The starting design was a 92-residue minibinder of three helices, modelled against a bacterial DUF507 family protein.

Target: MSLKLSKNRVNFLTKLIVDSIQNSDDMDYTDDLGNIRFKIYHLILAELKMFEDIETLAREKIISQKKNIPEGSREWEILFRKYTGEELNKLGRVWD

Starting binder: SKEEVKKLMKAPYKELLKIKEDLEDDDEELSEAEKEYDSAIVKRIFRLALKIVSVVNGVDDEEELAKYLSSVKKFGIIIIIVLLFPEAFYNQ

The binder's second helix ran along the target from Arg81 and Leu88, past Phe51 and Leu43, to Met27. Its third helix covered the target's Phe12, Leu13, Leu16 and Ile17, while its first reached Trp95 in the target's tail. All structures and binding effects described here were computed, and none was measured. Throughout, swapped residues belong to the binder and the partners they touched belong to the target.

## Variant 1

The swaps were lysine 6 to arginine, valine 55 to proline and leucine 84 to isoleucine. Lys6 had touched Trp95, Val55 had met Lys39 and Leu43, and Leu84 had covered Met1 and Leu3. What happened to predicted binding was that it fell sharply. No reliable pose emerged, possibly because proline disrupted the second helix.

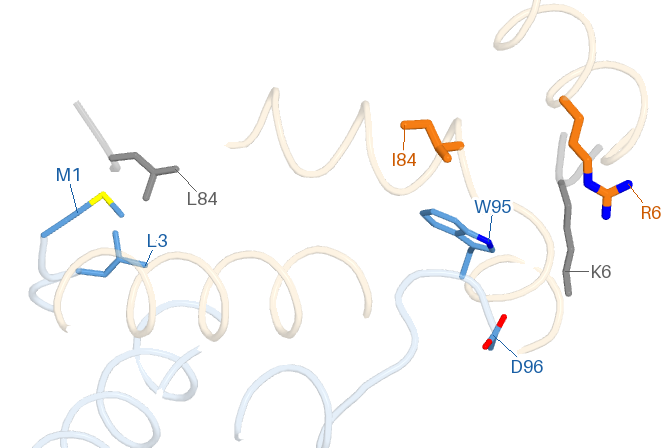
Leucine 84 to isoleucine and lysine 6 to arginine, laid onto the earlier pose near target Met1, Leu3 and Trp95, with old side chains gray, new ones orange and target residues blue. These views use one predicted model apiece and draw its polar contacts as dashes; the discussion ignores those that don't recur across predictions.

## Variant 2

This variant changed lysine 20 to phenylalanine and arginine 44 to glutamine. Lys20, in the first helix, had no steady partner; Arg44, in the second, paired with Glu47 and touched Phe51. The swaps seemed to enhance predicted affinity, and the variant became the current lead.

Phe20 reached Met1. Gln44 kept Phe51, added Leu91 and hydrogen-bonded to the Leu88 backbone, while the binder's Arg47 took over the Glu47 salt bridge. A neutral amide may suit this largely nonpolar patch, though either swap could explain the gain.

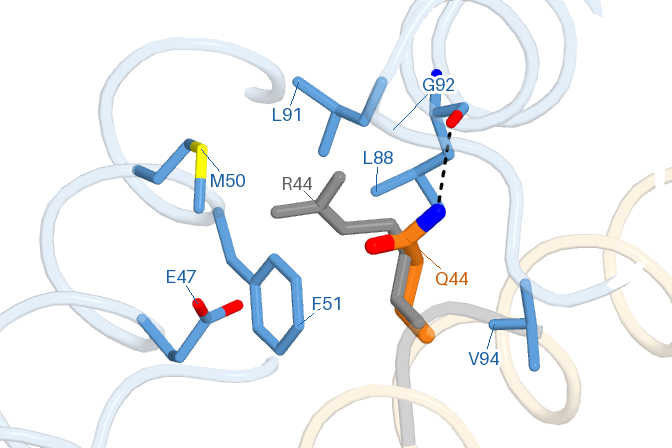
Arginine 44 to glutamine, near target Glu47, Phe51, Leu88 and Leu91.

## Variant 3

The swaps were methionine 9 to leucine, glutamate 34 to leucine and glutamine 44 to alanine. Met9 had grazed Val94, Glu34 had paired with Arg74 and Arg81, and Gln44 had its new Leu88 and Leu91 contacts. Afterwards, the model showed a large loss in affinity relative to the current lead. Neither leucine found a steady partner, and Ala44 retained only Phe51. The missing salt bridges and hydrogen bond plausibly contributed.

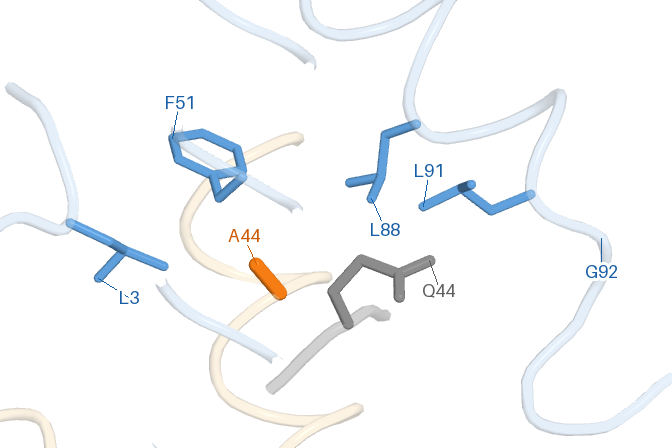
Glutamine 44 to alanine, near target Phe51, Leu88 and Leu91.

## Variant 4

Here the changes were leucine 50 to phenylalanine, isoleucine 78 to lysine and tyrosine 90 to glutamate. The originals had touched Val94, Leu16 and, faintly, Arg9, respectively. Under these swaps, computed binding was much worse. Phe50 met Trp95, which lost other binder contacts, and Glu90 paired with Arg9. Lys78 stayed against Leu16, perhaps bringing a costly charge to a hydrophobic surface.

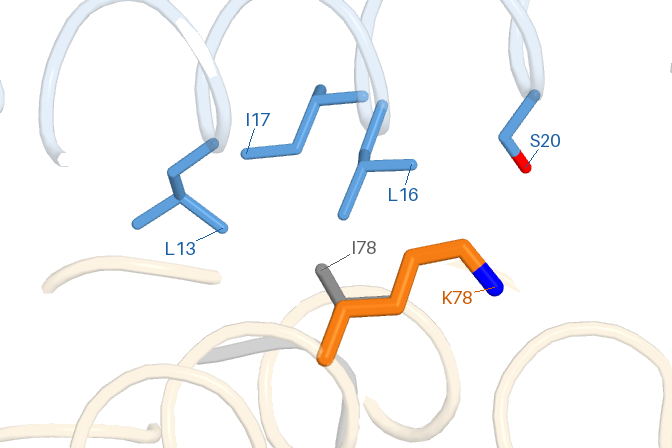
Isoleucine 78 to lysine, near target Leu13, Leu16 and Ile17.

## Variant 5

This variant changed tyrosine 37 to phenylalanine and arginine 47 to lysine, both in the second helix. Tyr37 had rested on Met1, Arg81 and Thr84; Arg47 had engaged Glu47 and Val94. Predicted binding went down steeply. Phe37 preserved the ring's contacts, but Lys47 held none and neighbouring binder residues released Val94 and Trp95, suggesting a looser hold on the tail in this design.

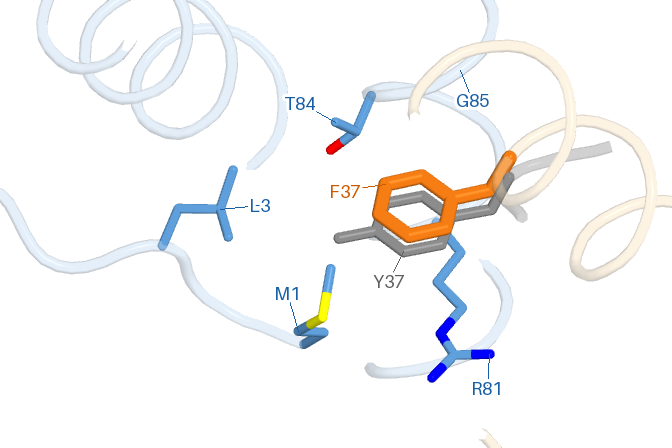
Tyrosine 37 to phenylalanine, near target Met1, Arg81 and Thr84.

## Variant 6

The swaps were tyrosine 37 to phenylalanine, lysine 43 to glutamine and valine 56 to isoleucine. Tyr37 sat as before, Lys43 touched Trp95, and Val56 met Ile21 and Met27. Together they seemed to enhance modelled affinity, and all three were carried into the new lead.

Phe37 added Leu88, and the larger Ile56 reached Ile40. Gln43 lay against Arg93 and Trp95 and hydrogen-bonded to the backbone of Val94 and Trp95, while the binder's Lys6, Met9 and Lys10 also engaged Trp95. A better-anchored tail and fuller hydrophobic packing may both have helped.

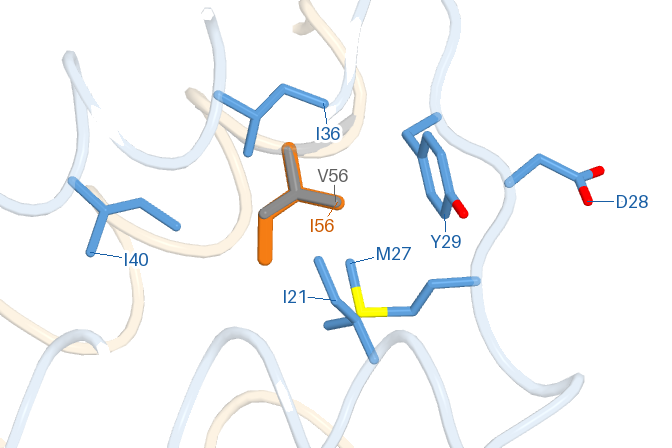
Valine 56 to isoleucine, near target Ile21, Met27 and Ile40.

## Variant 7

Next came glutamine 43 to serine, lysine 51 to arginine and asparagine 57 to tyrosine. Gln43 had held the tail, Lys51 had met Leu43 and Glu47, and Asn57 had bonded to the Asp28 backbone. After these swaps, predicted affinity was far below the current lead's. Ser43 was probably too short to reach the tail. Arg51 lost the salt bridge, and Tyr57 traded its hydrogen bond for contact with Met27.

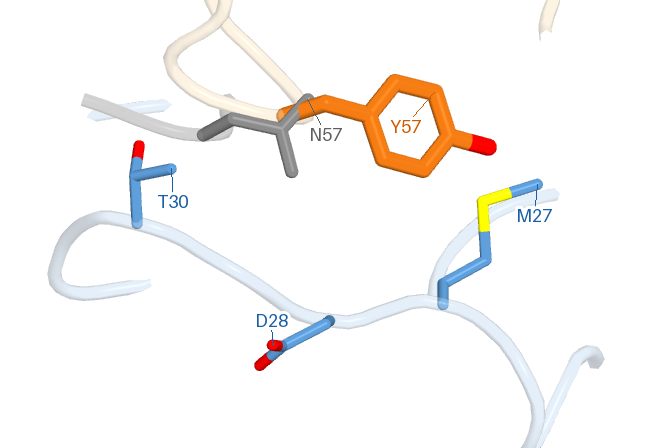
Asparagine 57 to tyrosine, near target Met27 and Asp28.

## Variant 8

This variant changed phenylalanine 37 to tyrosine, phenylalanine 46 to glutamine and isoleucine 52 to valine. Phe37 had spanned Met1 to Leu88, Phe46 had touched Trp95, and Ile52 had met Ile17, Ile40 and Ile44. Modelled binding under these swaps was much worse, with no dependable pose. Earlier leads had tolerated Tyr37, so reduced hydrophobic packing at 46 and 52 seemed the likelier cause.

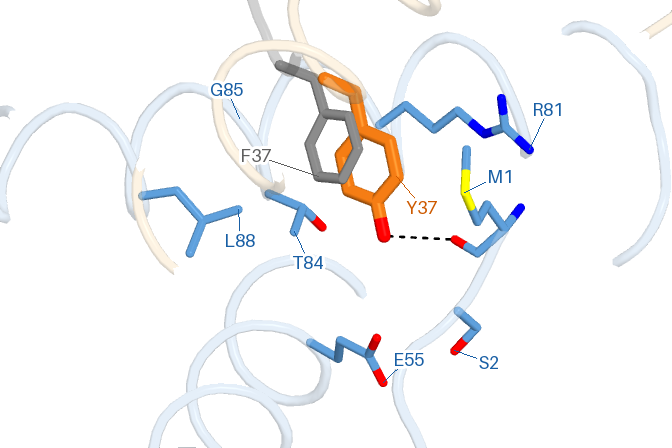
Phenylalanine 37 to tyrosine, near target Met1, Arg81, Thr84 and Leu88.

## Variant 9

The swaps were tyrosine 13 to tryptophan, glutamine 44 to histidine and asparagine 57 to glycine. Tyr13 had touched Trp95, and Asn57 the Asp28 backbone. Gln44 now lay against Phe51, Leu88 and Leu91, bonding to the Gly92 backbone. Computed binding went far down. Trp13 and His44 kept their packing, with His44 bonding to Leu88 instead. Gly57 lost its hydrogen bond and the binder's Lys6 and Lys10 left Trp95, possibly loosening two separate anchors.

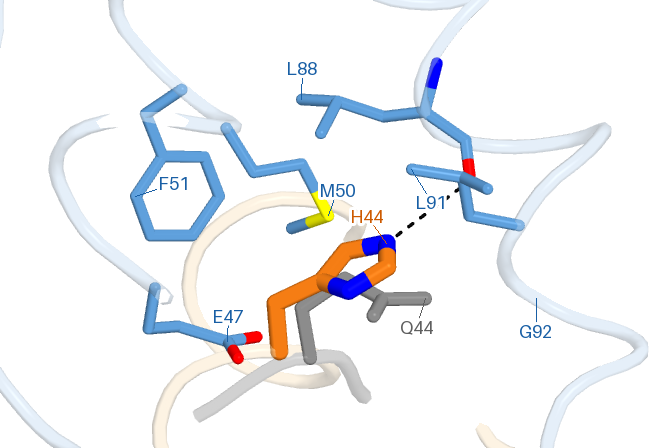
Glutamine 44 to histidine, near target Phe51, Leu88, Leu91 and Gly92.

## Variant 10

This variant changed glutamine 44 to methionine and leucine 48 to histidine. Gln44 had bonded to Gly92, and Leu48, one turn along, had rested on Leu43 and Glu47. The pair seemed to diminish predicted affinity greatly, and no trustworthy pose remained. Methionine cannot replace an amide's hydrogen bonding, and histidine may have been too polar for the middle of the interface.

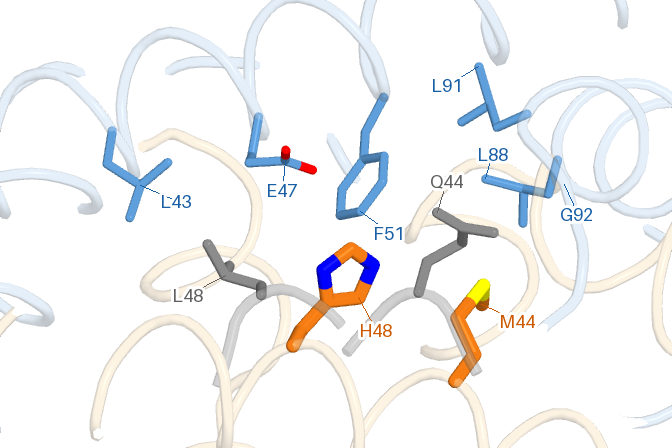
Glutamine 44 to methionine and leucine 48 to histidine, laid onto the earlier pose near target Leu43, Glu47 and Phe51.

## Variant 11

The swaps were arginine 47 to lysine and phenylalanine 89 to leucine. Arg47 had touched Val94 and bonded to the backbone of Leu91 and Gly92; Phe89, in a loop, now had no steady partner. Afterwards, predicted affinity was about level with the current lead, which stayed in place. Leu89 remained unengaged. Unlike in variant 5, Lys47 reproduced arginine's contacts, so its effect apparently depended on its surroundings.

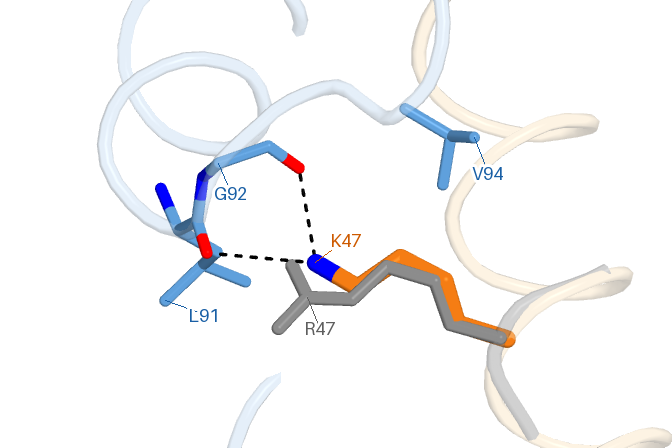
Arginine 47 to lysine, near target Leu91, Gly92 and Val94.

## Variant 12

Here the changes were glutamate 28 to valine, phenylalanine 46 to leucine and phenylalanine 75 to tryptophan. Glu28, in a loop, had paired with Arg74; Phe46 had touched Trp95; and Phe75 had met Ile17 and Met27. Under these swaps, expected binding was far worse. Without a credible pose, the lost charge, lost ring and added bulk all remained possible causes.

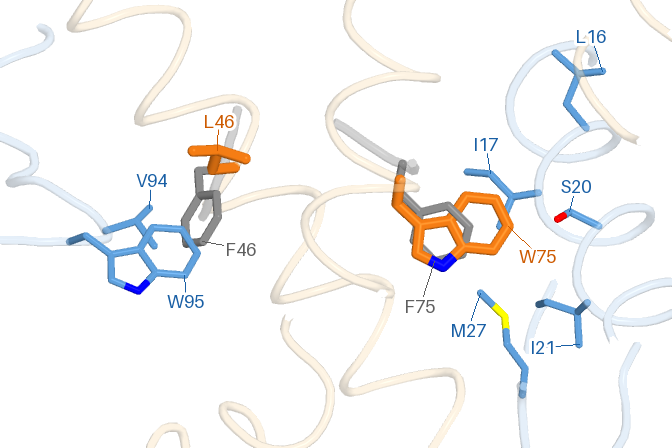
Phenylalanine 75 to tryptophan and phenylalanine 46 to leucine, near target Ile17, Met27 and Trp95.

## Variant 13

This variant changed phenylalanine 20 to methionine and phenylalanine 37 to methionine. Both rings had touched Met1, with Phe37 also covering Arg81, Thr84 and Leu88. Predicted binding dropped heavily. The pose shifted, Met20 lost steady contact and Met37 kept only Met1. Flexible chains probably seated this end less well than flat rings.

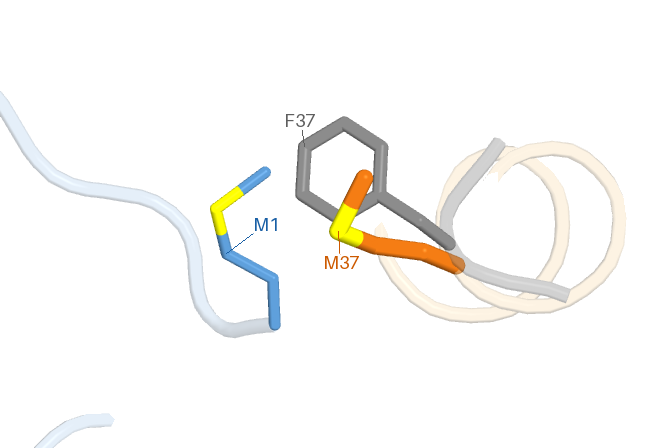
Phenylalanine 37 to methionine near target Met1, with the old binder laid onto the new pose.

## Variant 14

The swaps were glutamine 44 to histidine and leucine 84 to tyrosine. Gln44 had bonded to Gly92, and Leu84, in the third helix, had touched Met1. They seemed to diminish computed affinity. His44 again bonded to the Leu88 backbone, while Tyr84 left Met1 and only brushed Phe51. The binder's Phe37 also lost Leu88, hinting that the new rings disturbed nearby packing.

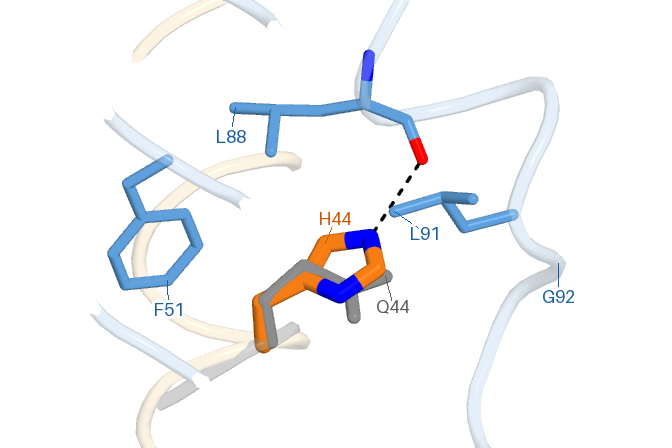
Glutamine 44 to histidine, near target Phe51, Leu88 and Gly92.

## Variant 15

Next came glutamine 43 to lysine, isoleucine 56 to valine and asparagine 57 to glycine. The originals had engaged the tail backbone, the Ile21, Met27 and Ile40 patch, and the Asp28 backbone, respectively. Afterwards, modelled affinity showed a large loss against the current lead. Lys43 and Gly57 made only glancing contacts, and Val56 exchanged Ile40 for Tyr29. Losing backbone hydrogen bonds at two sites probably mattered.

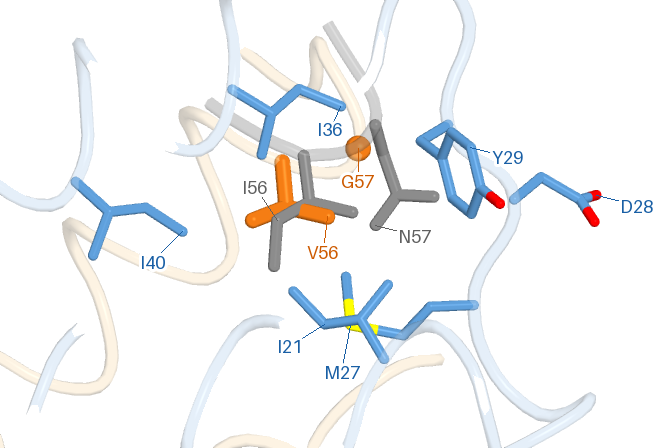
Isoleucine 56 to valine and asparagine 57 to glycine, near target Met27, Asp28 and Ile40.

## Variant 16

This variant changed glutamate 28 to aspartate, glutamine 44 to leucine and phenylalanine 46 to valine. Their partners had included Arg74, Gly92 and Trp95, respectively. Predicted binding under these swaps was much worse. The binder's Asp28 and Val46 had no steady partners, perhaps for lack of reach, and Leu44, unable to hydrogen-bond through its side chain, touched Leu3 instead.

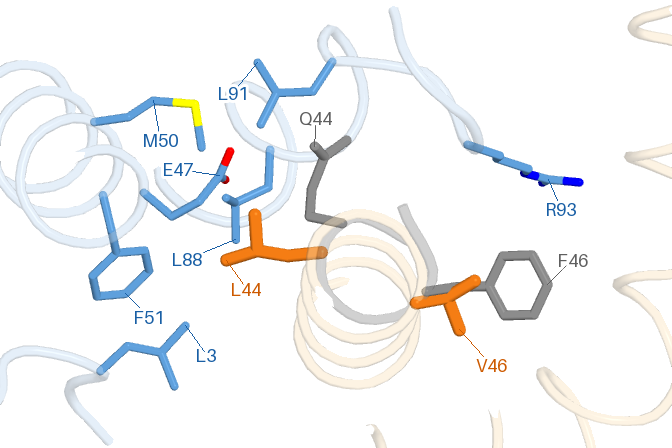
Glutamine 44 to leucine and phenylalanine 46 to valine, near target Leu3, Phe51 and Leu91.

## Variant 17

The swaps were phenylalanine 37 to histidine, alanine 40 to leucine and phenylalanine 46 to valine. Phe37 had spanned Met1 to Leu88, Ala40 had fitted against Gly85 and Leu88, and Phe46 had touched Trp95. Computed binding went down. His37 merely skimmed Thr84 and Leu88, Leu40 lost Gly85, and Val46 still met Trp95. A polar ring and a bulkier neighbour may have spoiled the close helix fit.

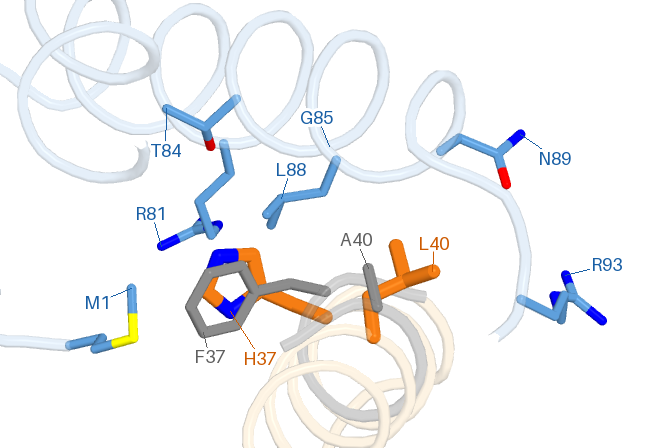
Phenylalanine 37 to histidine and alanine 40 to leucine, near target Thr84, Gly85 and Leu88.

## Variant 18

Here the changes were phenylalanine 20 to tryptophan, leucine 83 to methionine and glutamate 87 to alanine. The originals had touched Met1, touched Leu3 and bonded to Ser6, respectively. The swaps seemed to leave predicted affinity roughly intact and were not carried forward. Trp20 and Met83 kept their partners, while Ala87 lost the Ser6 bond, which appeared dispensable here.

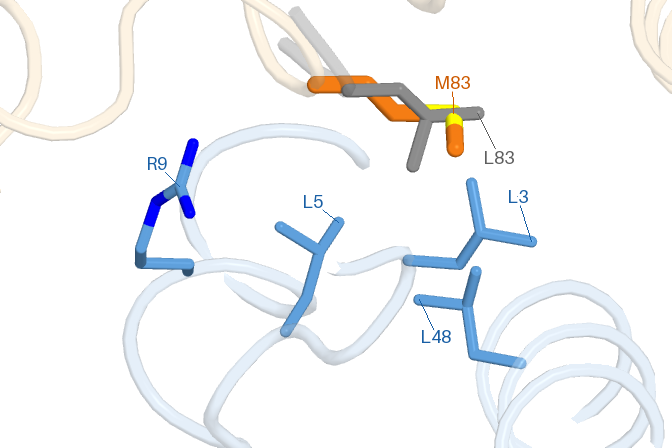
Leucine 83 to methionine, near target Leu3, Leu5 and Leu48.

## What the target wanted

The best design was variant 6, which carried Phe20, Phe37, Gln43, Gln44 and Ile56. It had a confidently modelled interface and was predicted to bind far better than the start.

Final binder: SKEEVKKLMKAPYKELLKIFEDLEDDDEELSEAEKEFDSAIVQQIFRLALKIVSVINGVDDEEELAKYLSSVKKFGIIIIIVLLFPEAFYNQ

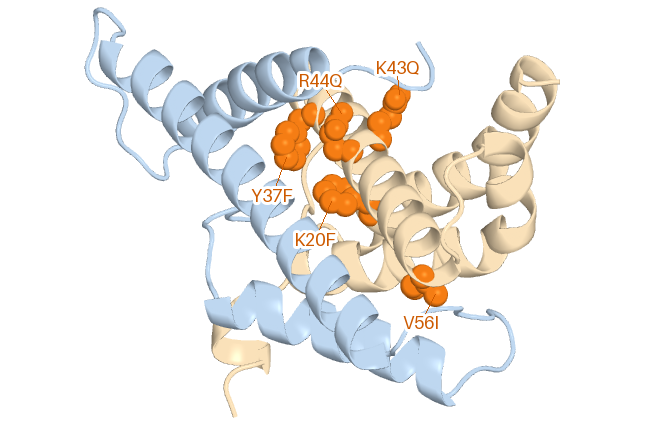
The final complex, with the target pale blue, the binder pale orange and side chains that differ from the start as orange spheres.

Because swaps always came in groups, single-position preferences remained inferences. The predictions favored aromatic rings at binder positions 20 and 37 against target Met1, and at 46 against Trp95, with a small residue at 40 facing Gly85. Hydrophobic side chains at 48, 52, 56, 75 and 78 covered the target's nonpolar stretch around Leu16, Ile17, Met27, Ile40 and Leu43.

They also favored amides that could reach exposed target backbone: binder Gln43 and Gln44 at the tail, and Asn57 at Asp28. Binder Glu28 and Glu34 matched the target's Arg74 and Arg81. The predictions disfavored variants that replaced these amides, shortened or removed those acids, put polar groups on the hydrophobic face or placed proline in the second helix.